Reading a small binder against GTP cyclohydrolase 1, one replacement at a time

The target is GTP cyclohydrolase 1, an enzyme that catalyzes the first step in making pterins from GTP. The binder is a minibinder of 69 residues, altered in steps, with each variant compared to the best design so far, called the template here. Nothing in this document was measured: the structures are models, every effect is a prediction, and whether any of these designs really binds is unknown.

Target sequence: MEIINNGSGLKNDSGYTKIDSWNDEKIVKMAELYREVLQLIGEDARREGLKDTPERVAKAIQFLTQGYNHDPHEILRNATFREDYRQMVIVKDIEVFSLCEHHMLPFFGKAHVAYIPDKYITGLSKLARVTEAYARRLQVQERLTNQIRDCIQETLKPLGVAVVIEAQHMCMQIRGVQKQHSVTTTSAFTGCFLDHLQTREEFIHLIGQNLH

Starting binder sequence: MKDFDSDDPALRRAYRRARRLLNRQDLEGNFKAYHPLEPGAYLYIDNNADSPSPAALIWRGEPYRVRRR

Predicted structure:
């Protein structure tokens, strides 16, 4: 069965949903729950400053978790081209905004993604979109890093994949547990990035450079 | 960064390939990228809104400005 139409209450089941495609019933239900949260924390949910907050939070949560509506493998397959390149393709400084699954508080930073093609390449923006599709979910940074690596490896079947994420975690800063300006770095590699130090070192070098 | 101006046939071919590759990209989001063309030649893209050099051919370490159409 073919699914056509965009999301906003239309019959679109393609796995990608625009922000305006999640329906009013989910907004209403989630807003009702957040109104109760306001009451439980001791606030007057009817006061002018809070009367619209439950709906705004519901919409924000839907946006921050919209990656569940996307199949990252399809993002890459729909843009795959056959090329005989055997050199590294790098997309770096990809913005990452995600929610830590432990407390639903943000972590944010940059992702750097590279692969060395065997037979297939994809569009540069598709690597950023795959990253975003996994990031807009409840996450753990290490899992996010591995999911991006695995999606690229499984879909493009390259000679190797490299993924590095550098992020700050608000759950540590806001809760007062660790009051430091720390960046947590995670990495995941396959193939030639595991097997060849020079390849890995070239990747690390290039993600640190800026062309002026 | 230089505007492209060369009679070297290899450099001219690399420049044309860089331009074709750039024009094929559906660029969305903020990122930087290096995409290979051939040994010693890369297309560099800075897809951030404030970039002073949004695209370049890197030829043997030397950058040449590349423009979309």
């Amino acid at each position: 069965m073919e699914i056509i139409n965009n999301g906003s209450g239309l019959k679109n089941d393609s796995g990608y949903t625009k922000i305006d495609s999640w329906n009013d019933e989910k907004i209403v239900k989630m807003a009702e729950l957040y109104r109760e949260v306001l009451q439980l924390i001791g606030e007057d949910a009817r006061r002018e400053g809070l009367k619209d907050t439950p709906e705004r939070v519901a919409k924000a949560i839907q946006f921050l978790t919209q990656g569940y509506n996307h199949d990252p493998h399809e993002i890459l397959r729909n843009a795959t081209f056959r090329e005989d390149y055997r050199q590294m393709v790098i997309v770096k400084d990809i913005e990452v905004f995600s929610l830590c699954e432990h407390h639903m508080l943000p972590f944010f930073g940059k992702a750097h993604v590279a692969y060395i093609p065997d037979k297939y390449i994809t569009g540069l923006s598709k690597l950023a979109r795959v990253t975003e599709a996994y990031a807009r979910r409840l996450q753990v940074q290490e899992r996010l890093t591995n999911q991006i690596r695995d999606c690229i490896q499984e879909t493009l079947k390259p000679l190797g994949v490299a993924v590095v994420i550098e992020a700050q975690h608000m759950c540590m800063q806001i809760r007062g547990v660790q009051k430091q300006h720390s960046v947590t770095t995670t990495s995941a590699f396959t193939g030639c990035f595991l097997d060849h130090l020079q390849t890995r070192e070239e990747f690390i070098h290039l993600i640190g450079q800026n062309l002026h | 960064m230089k505007d492209f101006d060369s009679d070297d046939p290899a450099l001219r071919r690399a420049y044309r390939r860089a331009r074709r590759l750039l024009n094929r990209q559906d660029l969305e989001g903020n990122f930087k990228a290096y995409h290979p063309l051939e040994p010693g030649a890369y297309l560099y893209i800075d897809n951030n809104a404030d970039s002073p050099s949004p695209a370049a051919l890197i030829w043997r370490g030397e950058p040449y400005r590349v423009r979309r159409r």

The site on the target combines a strand running from Val89 to Ile94, a helix that begins near Leu124, and a tail around Gln209 to His212. It offers greasy side chains (Val91, Leu124, Leu206, Leu211) among charged ones (Lys92, Asp93, Lys126, Arg129, Glu202). In the starting model, the binder's first strand, from Lys32 to Leu37, lies along the target's strand and pairs with it backbone to backbone. The loop before it, residues 25 to 31, faces the target's helix, while Tyr44 and Ile58 on neighboring strands rest against Leu211.

The first step is P36G, on the binder's first strand, and it brings a large predicted loss. Pro36 lies against the target's Gln87, Met88 and Val89. With glycine there, the model no longer settles on a way to dock the binder, so there are no new contacts to read. Glycine has no side chain to replace proline's packing, which may contribute to the loss. The template is unchanged.

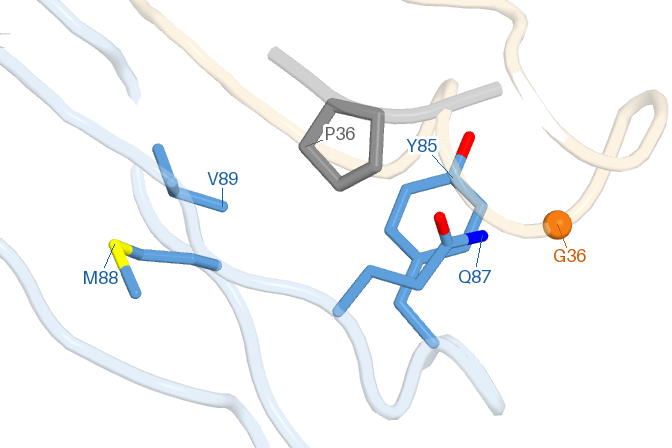
P36G laid onto the earlier design's pose, with the old side chain in gray, the new residue in orange and the target's Tyr85, Gln87, Met88 and Val89 in blue. In every panel, a dashed line is a polar contact in that particular model; a bond that most other predictions lack is treated as absent in the text.

The next step combines D26L, A33Q and Y44V, again with a large predicted loss. In the template, Asp26 makes a hydrogen bond to Ser125 through its backbone, Ala33 sits against Val91 and Leu124, and Tyr44 covers Leu211. The variant has no dependable docked pose. Glutamine is larger and more polar than alanine, so it may suit the greasy Val91 and Leu124 poorly, but three replacements came together and none can be singled out. The template stays.

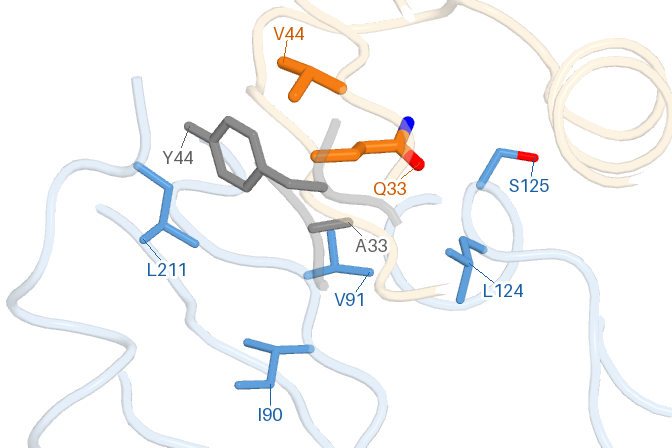
Close-up of A33Q and Y44V, with the target's Ile90, Val91, Leu124, Ser125 and Leu211.

P36G returns in the following step, now paired with A56K on the third strand, and the result is another large predicted loss. Ala56 has no lasting contact with the target in the template. Once more the modelled binder finds no reliable placement, so what Lys56 might do at the interface cannot be seen. Adding the lysine does not rescue the glycine, and the template is kept.

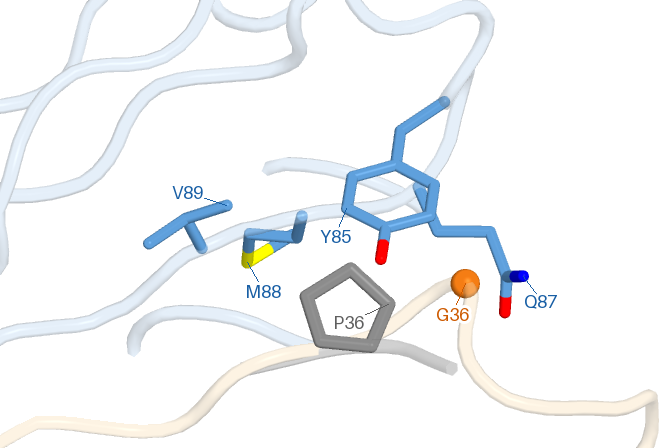
P36G laid onto the earlier design's pose, with the target's Tyr85, Gln87, Met88 and Val89.

R24L, in the binder's first helix, is tried alone and gives a predicted loss. Neither Arg24 nor Leu24 keeps a lasting contact with the target in these models. The differences lie elsewhere: Asp26 gains a salt bridge with Lys126, while Glu28 loses its backbone hydrogen bond to Ser125 and Lys32 loses its hydrogen bond to Asn210. These shifts do not clearly explain the result. The starting design remains the template.

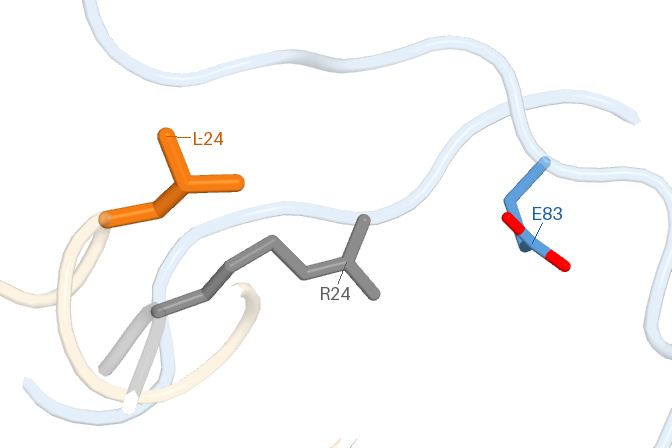
Close-up of R24L, with the target's Glu83.

N30P, in the loop, makes no real predicted difference. Asn30 leans on the target's Glu95, and Pro30 does the same. The asparagine's polar side chain makes no hydrogen bond to the target here, so little seems to be given up by replacing it. With no gain to carry forward, the template keeps Asn30.

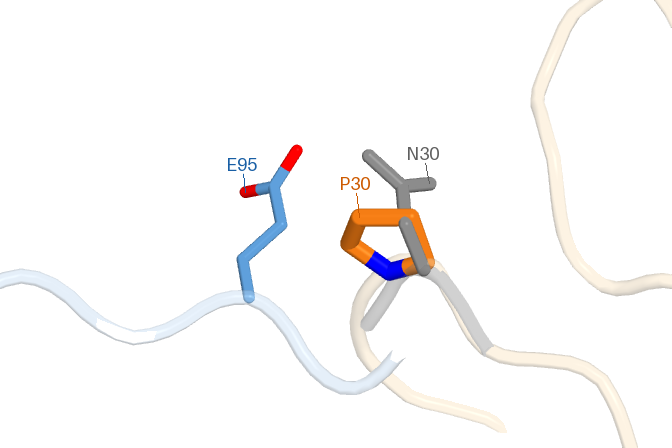
Close-up of N30P, with the target's Glu95.

K32H, at the start of the first strand, produces a predicted loss. Lys32 pairs with Lys92 through the backbone, forms a salt bridge with Asp93 and hydrogen-bonds to Asn210. His32 keeps the backbone pairing and makes a hydrogen bond to Asp93, but the salt bridge and the link to Asn210 are gone. Histidine is mostly uncharged at neutral pH, so it is probably a weaker partner for the negative Asp93. The template keeps its lysine.

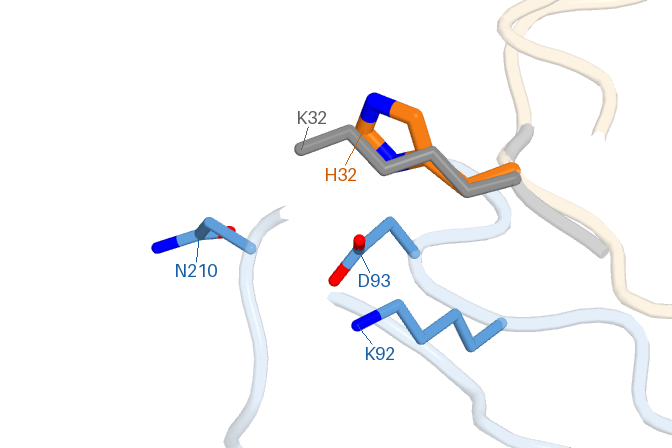
Close-up of K32H, with the target's Lys92, Asp93 and Asn210.

Now H35M joins P36G and A56K, and the trio gives a predicted gain. Met35 reaches Tyr85 as well as the Val89 and Leu124 that His35 touched. Gly36 forms backbone hydrogen bonds with Tyr85 and Met88, Lys56 hydrogen-bonds to the backbone of His212, and Tyr34 picks up a hydrogen bond to Gln209. Some contacts disappear: Glu28 to Ser125, Lys32 to Asn210 and Ile58 to Leu211. The same pair without H35M was a large predicted loss, so methionine makes the difference in this setting, plausibly because its flexible, greasy side chain suits Val89 and Leu124. All three replacements enter the template.

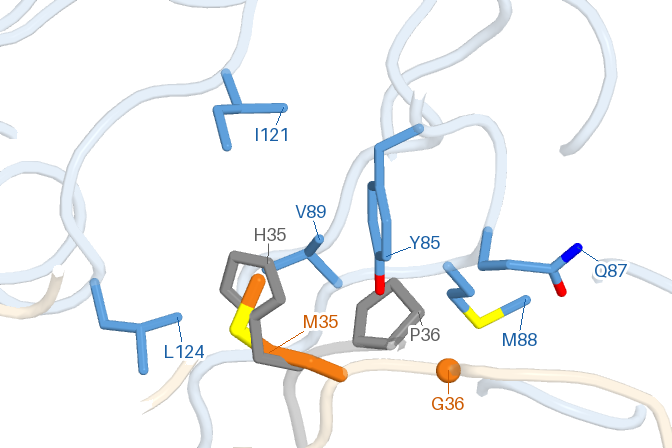
Close-up of H35M and P36G, with the target's Tyr85, Gln87, Met88, Val89, Ile121 and Leu124.

Y34F on the first strand and P63L on the fourth come together, with a further predicted gain. Phe34 preserves the backbone pairing with Ile90 and the packing against Ile90, Lys92, Leu206 and Leu211. It gives up tyrosine's hydrogen bond to Gln209 but still rests against that residue. Phenylalanine's wholly nonpolar ring may suit this largely greasy pocket. Residue 63 has no lasting target contact before or after, and its share of the gain cannot be separated. Ile58 regains Leu211, although a few loop contacts made by Gln25, Asp26 and Phe31 are lost. Both replacements join the template.

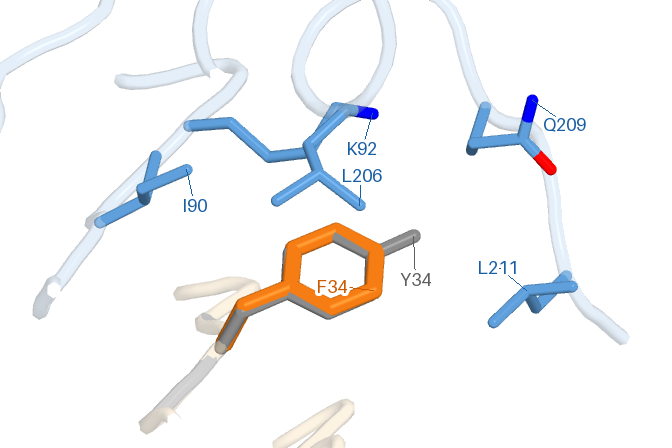
Close-up of Y34F, with the target's Ile90, Lys92, Leu206, Gln209 and Leu211.

Q25V, D26E and Y44F are tested as a group, and the prediction is essentially level with the template. Val25 still sits against Leu124, and Phe44 still covers Leu211. Asp26 had a salt bridge with Lys126 that Glu26 does not hold, even though the charge is the same. At position 44 the aromatic ring is retained, which may be why Leu211 stays covered. The template does not change.

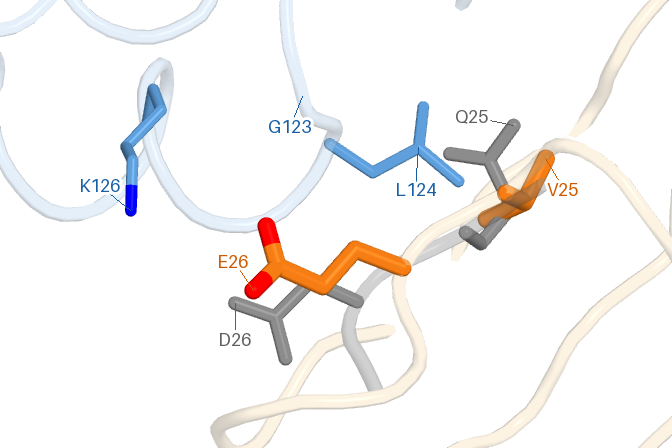
Close-up of Q25V and D26E, with the target's Gly123, Leu124 and Lys126.

R24M, F31M and D46E also leave the prediction about where it was. Arg24 now has a salt bridge with Glu83 in the template; Met24 trades it for packing against Phe81. Met31 rests on Leu124 and Ser125 just as Phe31 did, and Glu46, like Asp46, only grazes Leu211. Gln25, Glu28 and Met35 each gain a contact, yet the overall prediction does not move. None of the three is carried forward.

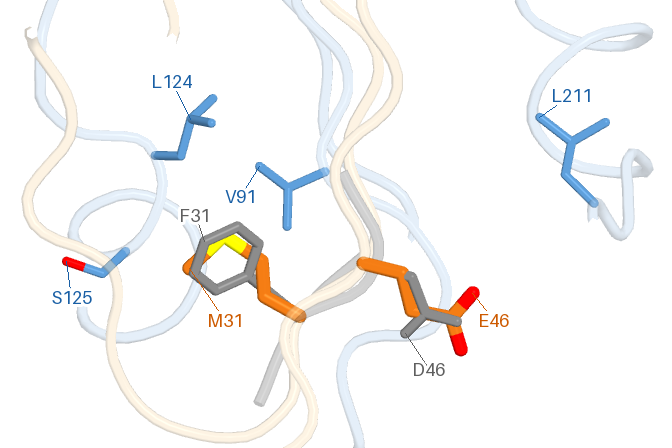
Close-up of F31M and D46E, with the target's Val91, Leu124, Ser125 and Leu211.

L21W, F31K and L37N together give a predicted loss. Trp21 keeps Leu21's contact with Tyr85 and adds one with Glu83. Lys31 stays against Leu124 and Ser125, and Asn37 grazes Gln87 as Leu37 did. Met35 even gains packing on Val89. The listed contacts therefore do not explain the loss, nor do they show which replacement is responsible. The template remains as it was.

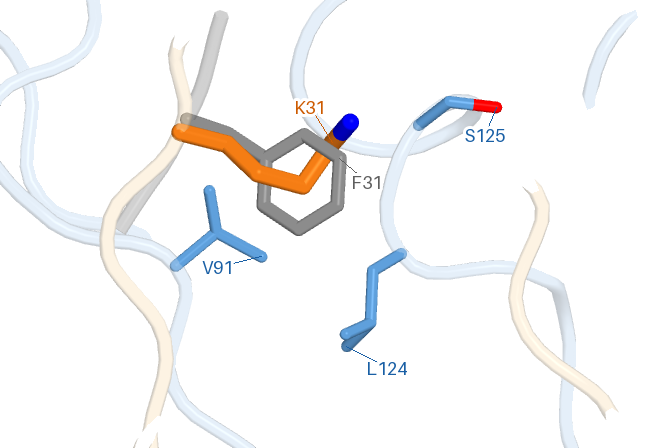
Close-up of F31K, with the target's Val91, Leu124 and Ser125.

E28K, K32V and Y42A come as a set and bring a large predicted loss. In the template, Glu28 lies at the edge of Ser125, Lys32 pairs with Lys92 and holds its salt bridge with Asp93, and Tyr42 hydrogen-bonds to Glu202 while resting on Leu206. The variant has no trustworthy docked arrangement. Valine cannot offer Asp93 a positive charge, which may be part of the problem, though the three effects cannot be untangled. The template stands.

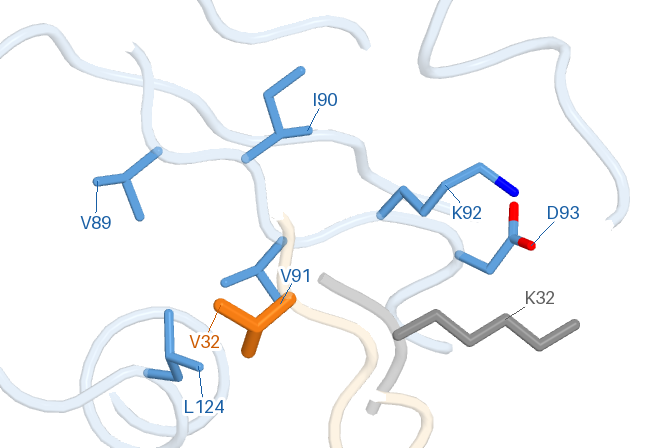
K32V laid onto the earlier design's pose, with the target's Val89, Ile90, Val91, Lys92, Asp93 and Leu124.

Q25Y with G36N also gives a large predicted loss, this time with a docked pose to inspect. Tyr25 reaches Phe81 and Ile121 as well as Leu124. Asn36 retains glycine's backbone hydrogen bonds to Tyr85 and Met88, and adds packing on Gln87 and a hydrogen bond to Glu202. Elsewhere, Ala33 loses Val91 and Lys56 loses its hydrogen bond to His212. Those losses seem too modest to account for the result, a reminder that more contacts need not mean a better prediction. The template is retained.

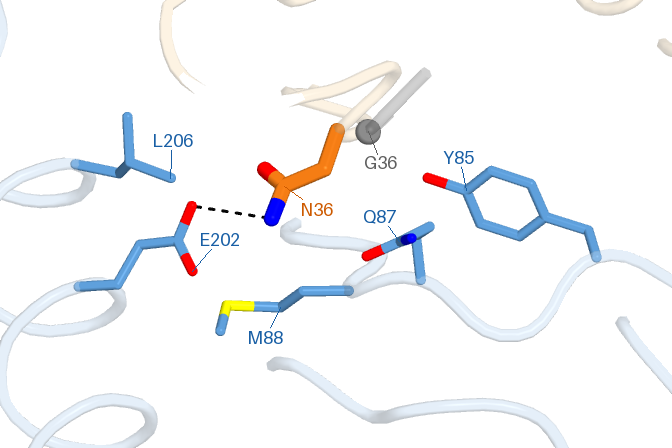
Close-up of G36N, with the target's Tyr85, Gln87, Met88, Glu202 and Leu206.

F31Y, G36P and D46K make up the next step, with a large predicted loss. Tyr31 adds Val91 to the contacts Phe31 had, and Lys46 skims Leu211 and His212. Pro36 keeps its backbone hydrogen bond to Tyr85 but loses the pairing with Met88, in line with proline's smaller capacity for backbone hydrogen bonds. Tyr42 also loses Glu202, and Lys32 now sits near the like-charged Lys92. The blame cannot be divided among the three, and Gly36 stays in the template.

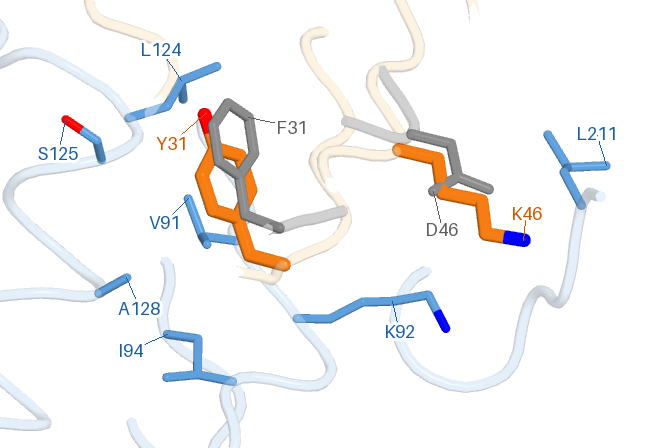
Close-up of F31Y and D46K, with the target's Val91, Lys92, Ile94, Leu124, Ser125, Ala128 and Leu211.

F31E, tried alone in the loop, gives a predicted gain. Phe31 rested on Leu124 and Ser125, whereas Glu31 lies against Val91 and Ile94. Nearby, the side chain of Asp26 now hydrogen-bonds to the backbone of Leu124 and Ser125, and Asp26 also touches Gly123. In exchange, Leu21, Gln25 and Ala33 each lose a contact. A negative charge may suit a site that includes Lys126 and Arg129, although Glu31 shows no salt bridge of its own. F31E enters the template.

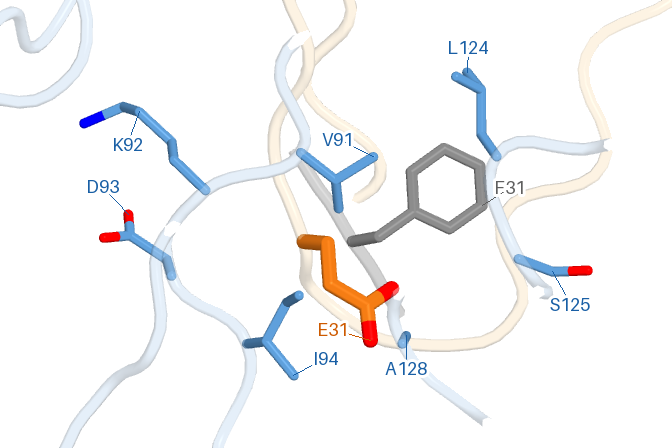
Close-up of F31E, with the target's Val91, Lys92, Asp93, Ile94, Leu124, Ser125 and Ala128.

L27I, E31N and K32L are made together, and the outcome is a large predicted loss. Leu27 sat against Val91 and Leu124; Ile27 holds no lasting contact. Asn31 only brushes Val91 and Ala128. Leu32 keeps the backbone pairing with Lys92 but, being uncharged, cannot keep the salt bridge with Asp93. Asp26 loses contacts with Gly123 and Ser125 as well, while Leu21, Gln25 and Ala33 regain theirs. No single replacement can be held responsible, and the template is unchanged.

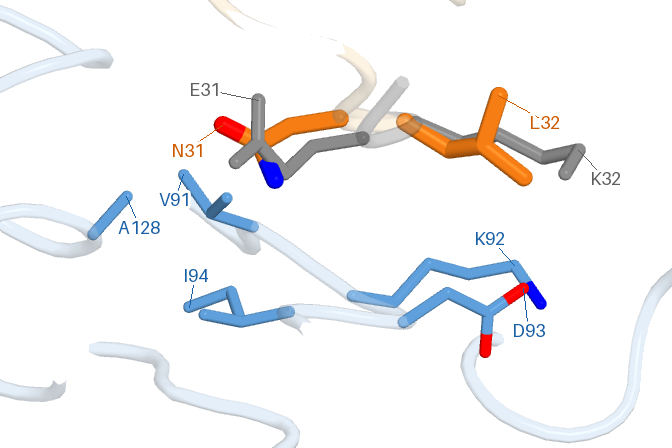
Close-up of K32L and E31N, with the target's Val91, Lys92, Asp93, Ile94 and Ala128.

The best design overall is therefore the template carrying F31E, Y34F, H35M, P36G, A56K and P63L, a large predicted gain over the starting binder.

Final binder sequence: MKDFDSDDPALRRAYRRARRLLNRQDLEGNEKAFMGLEPGAYLYIDNNADSPSPAKLIWRGELYRVRRR

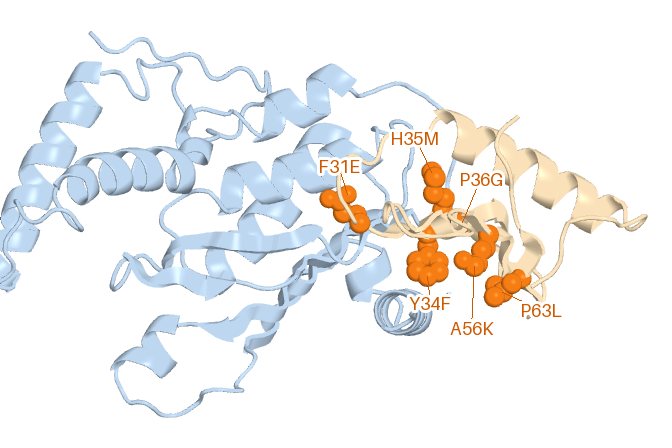
The whole final complex, with the target in pale blue, the binder in pale orange and the side chains that differ from the start shown as orange spheres.

What do the predictions favor against this target? Above all, a first strand that pairs with the target's strand. Position 32 favors lysine, whose charge answers Asp93: histidine alone was a loss, and valine and leucine each appeared in groups with large losses. Position 34 favors a flat aromatic residue over Ile90 and Leu206, with phenylalanine part of a gain. Position 35 favors methionine near Leu124, at least when glycine follows it. Glycine at 36 depends on its surroundings: it failed without Met35 and worked with it, after which asparagine and proline both appeared in losing groups.

In the loop, aspartate at 26 is worth keeping for its links to Leu124, Ser125 and Lys126, and leucine at 27 for its cover of Val91 and Leu124, though neither was tested alone. Position 31 favors glutamate over phenylalanine. On the outer strands, Tyr42 meets Glu202 and Leu206, an aromatic ring at 44 covers Leu211, and Lys56 can reach the backbone of His212. Position 30 looks tolerant. The main things to avoid are giving up the charge at 32, and judging a replacement by its contact list alone or apart from its neighbors.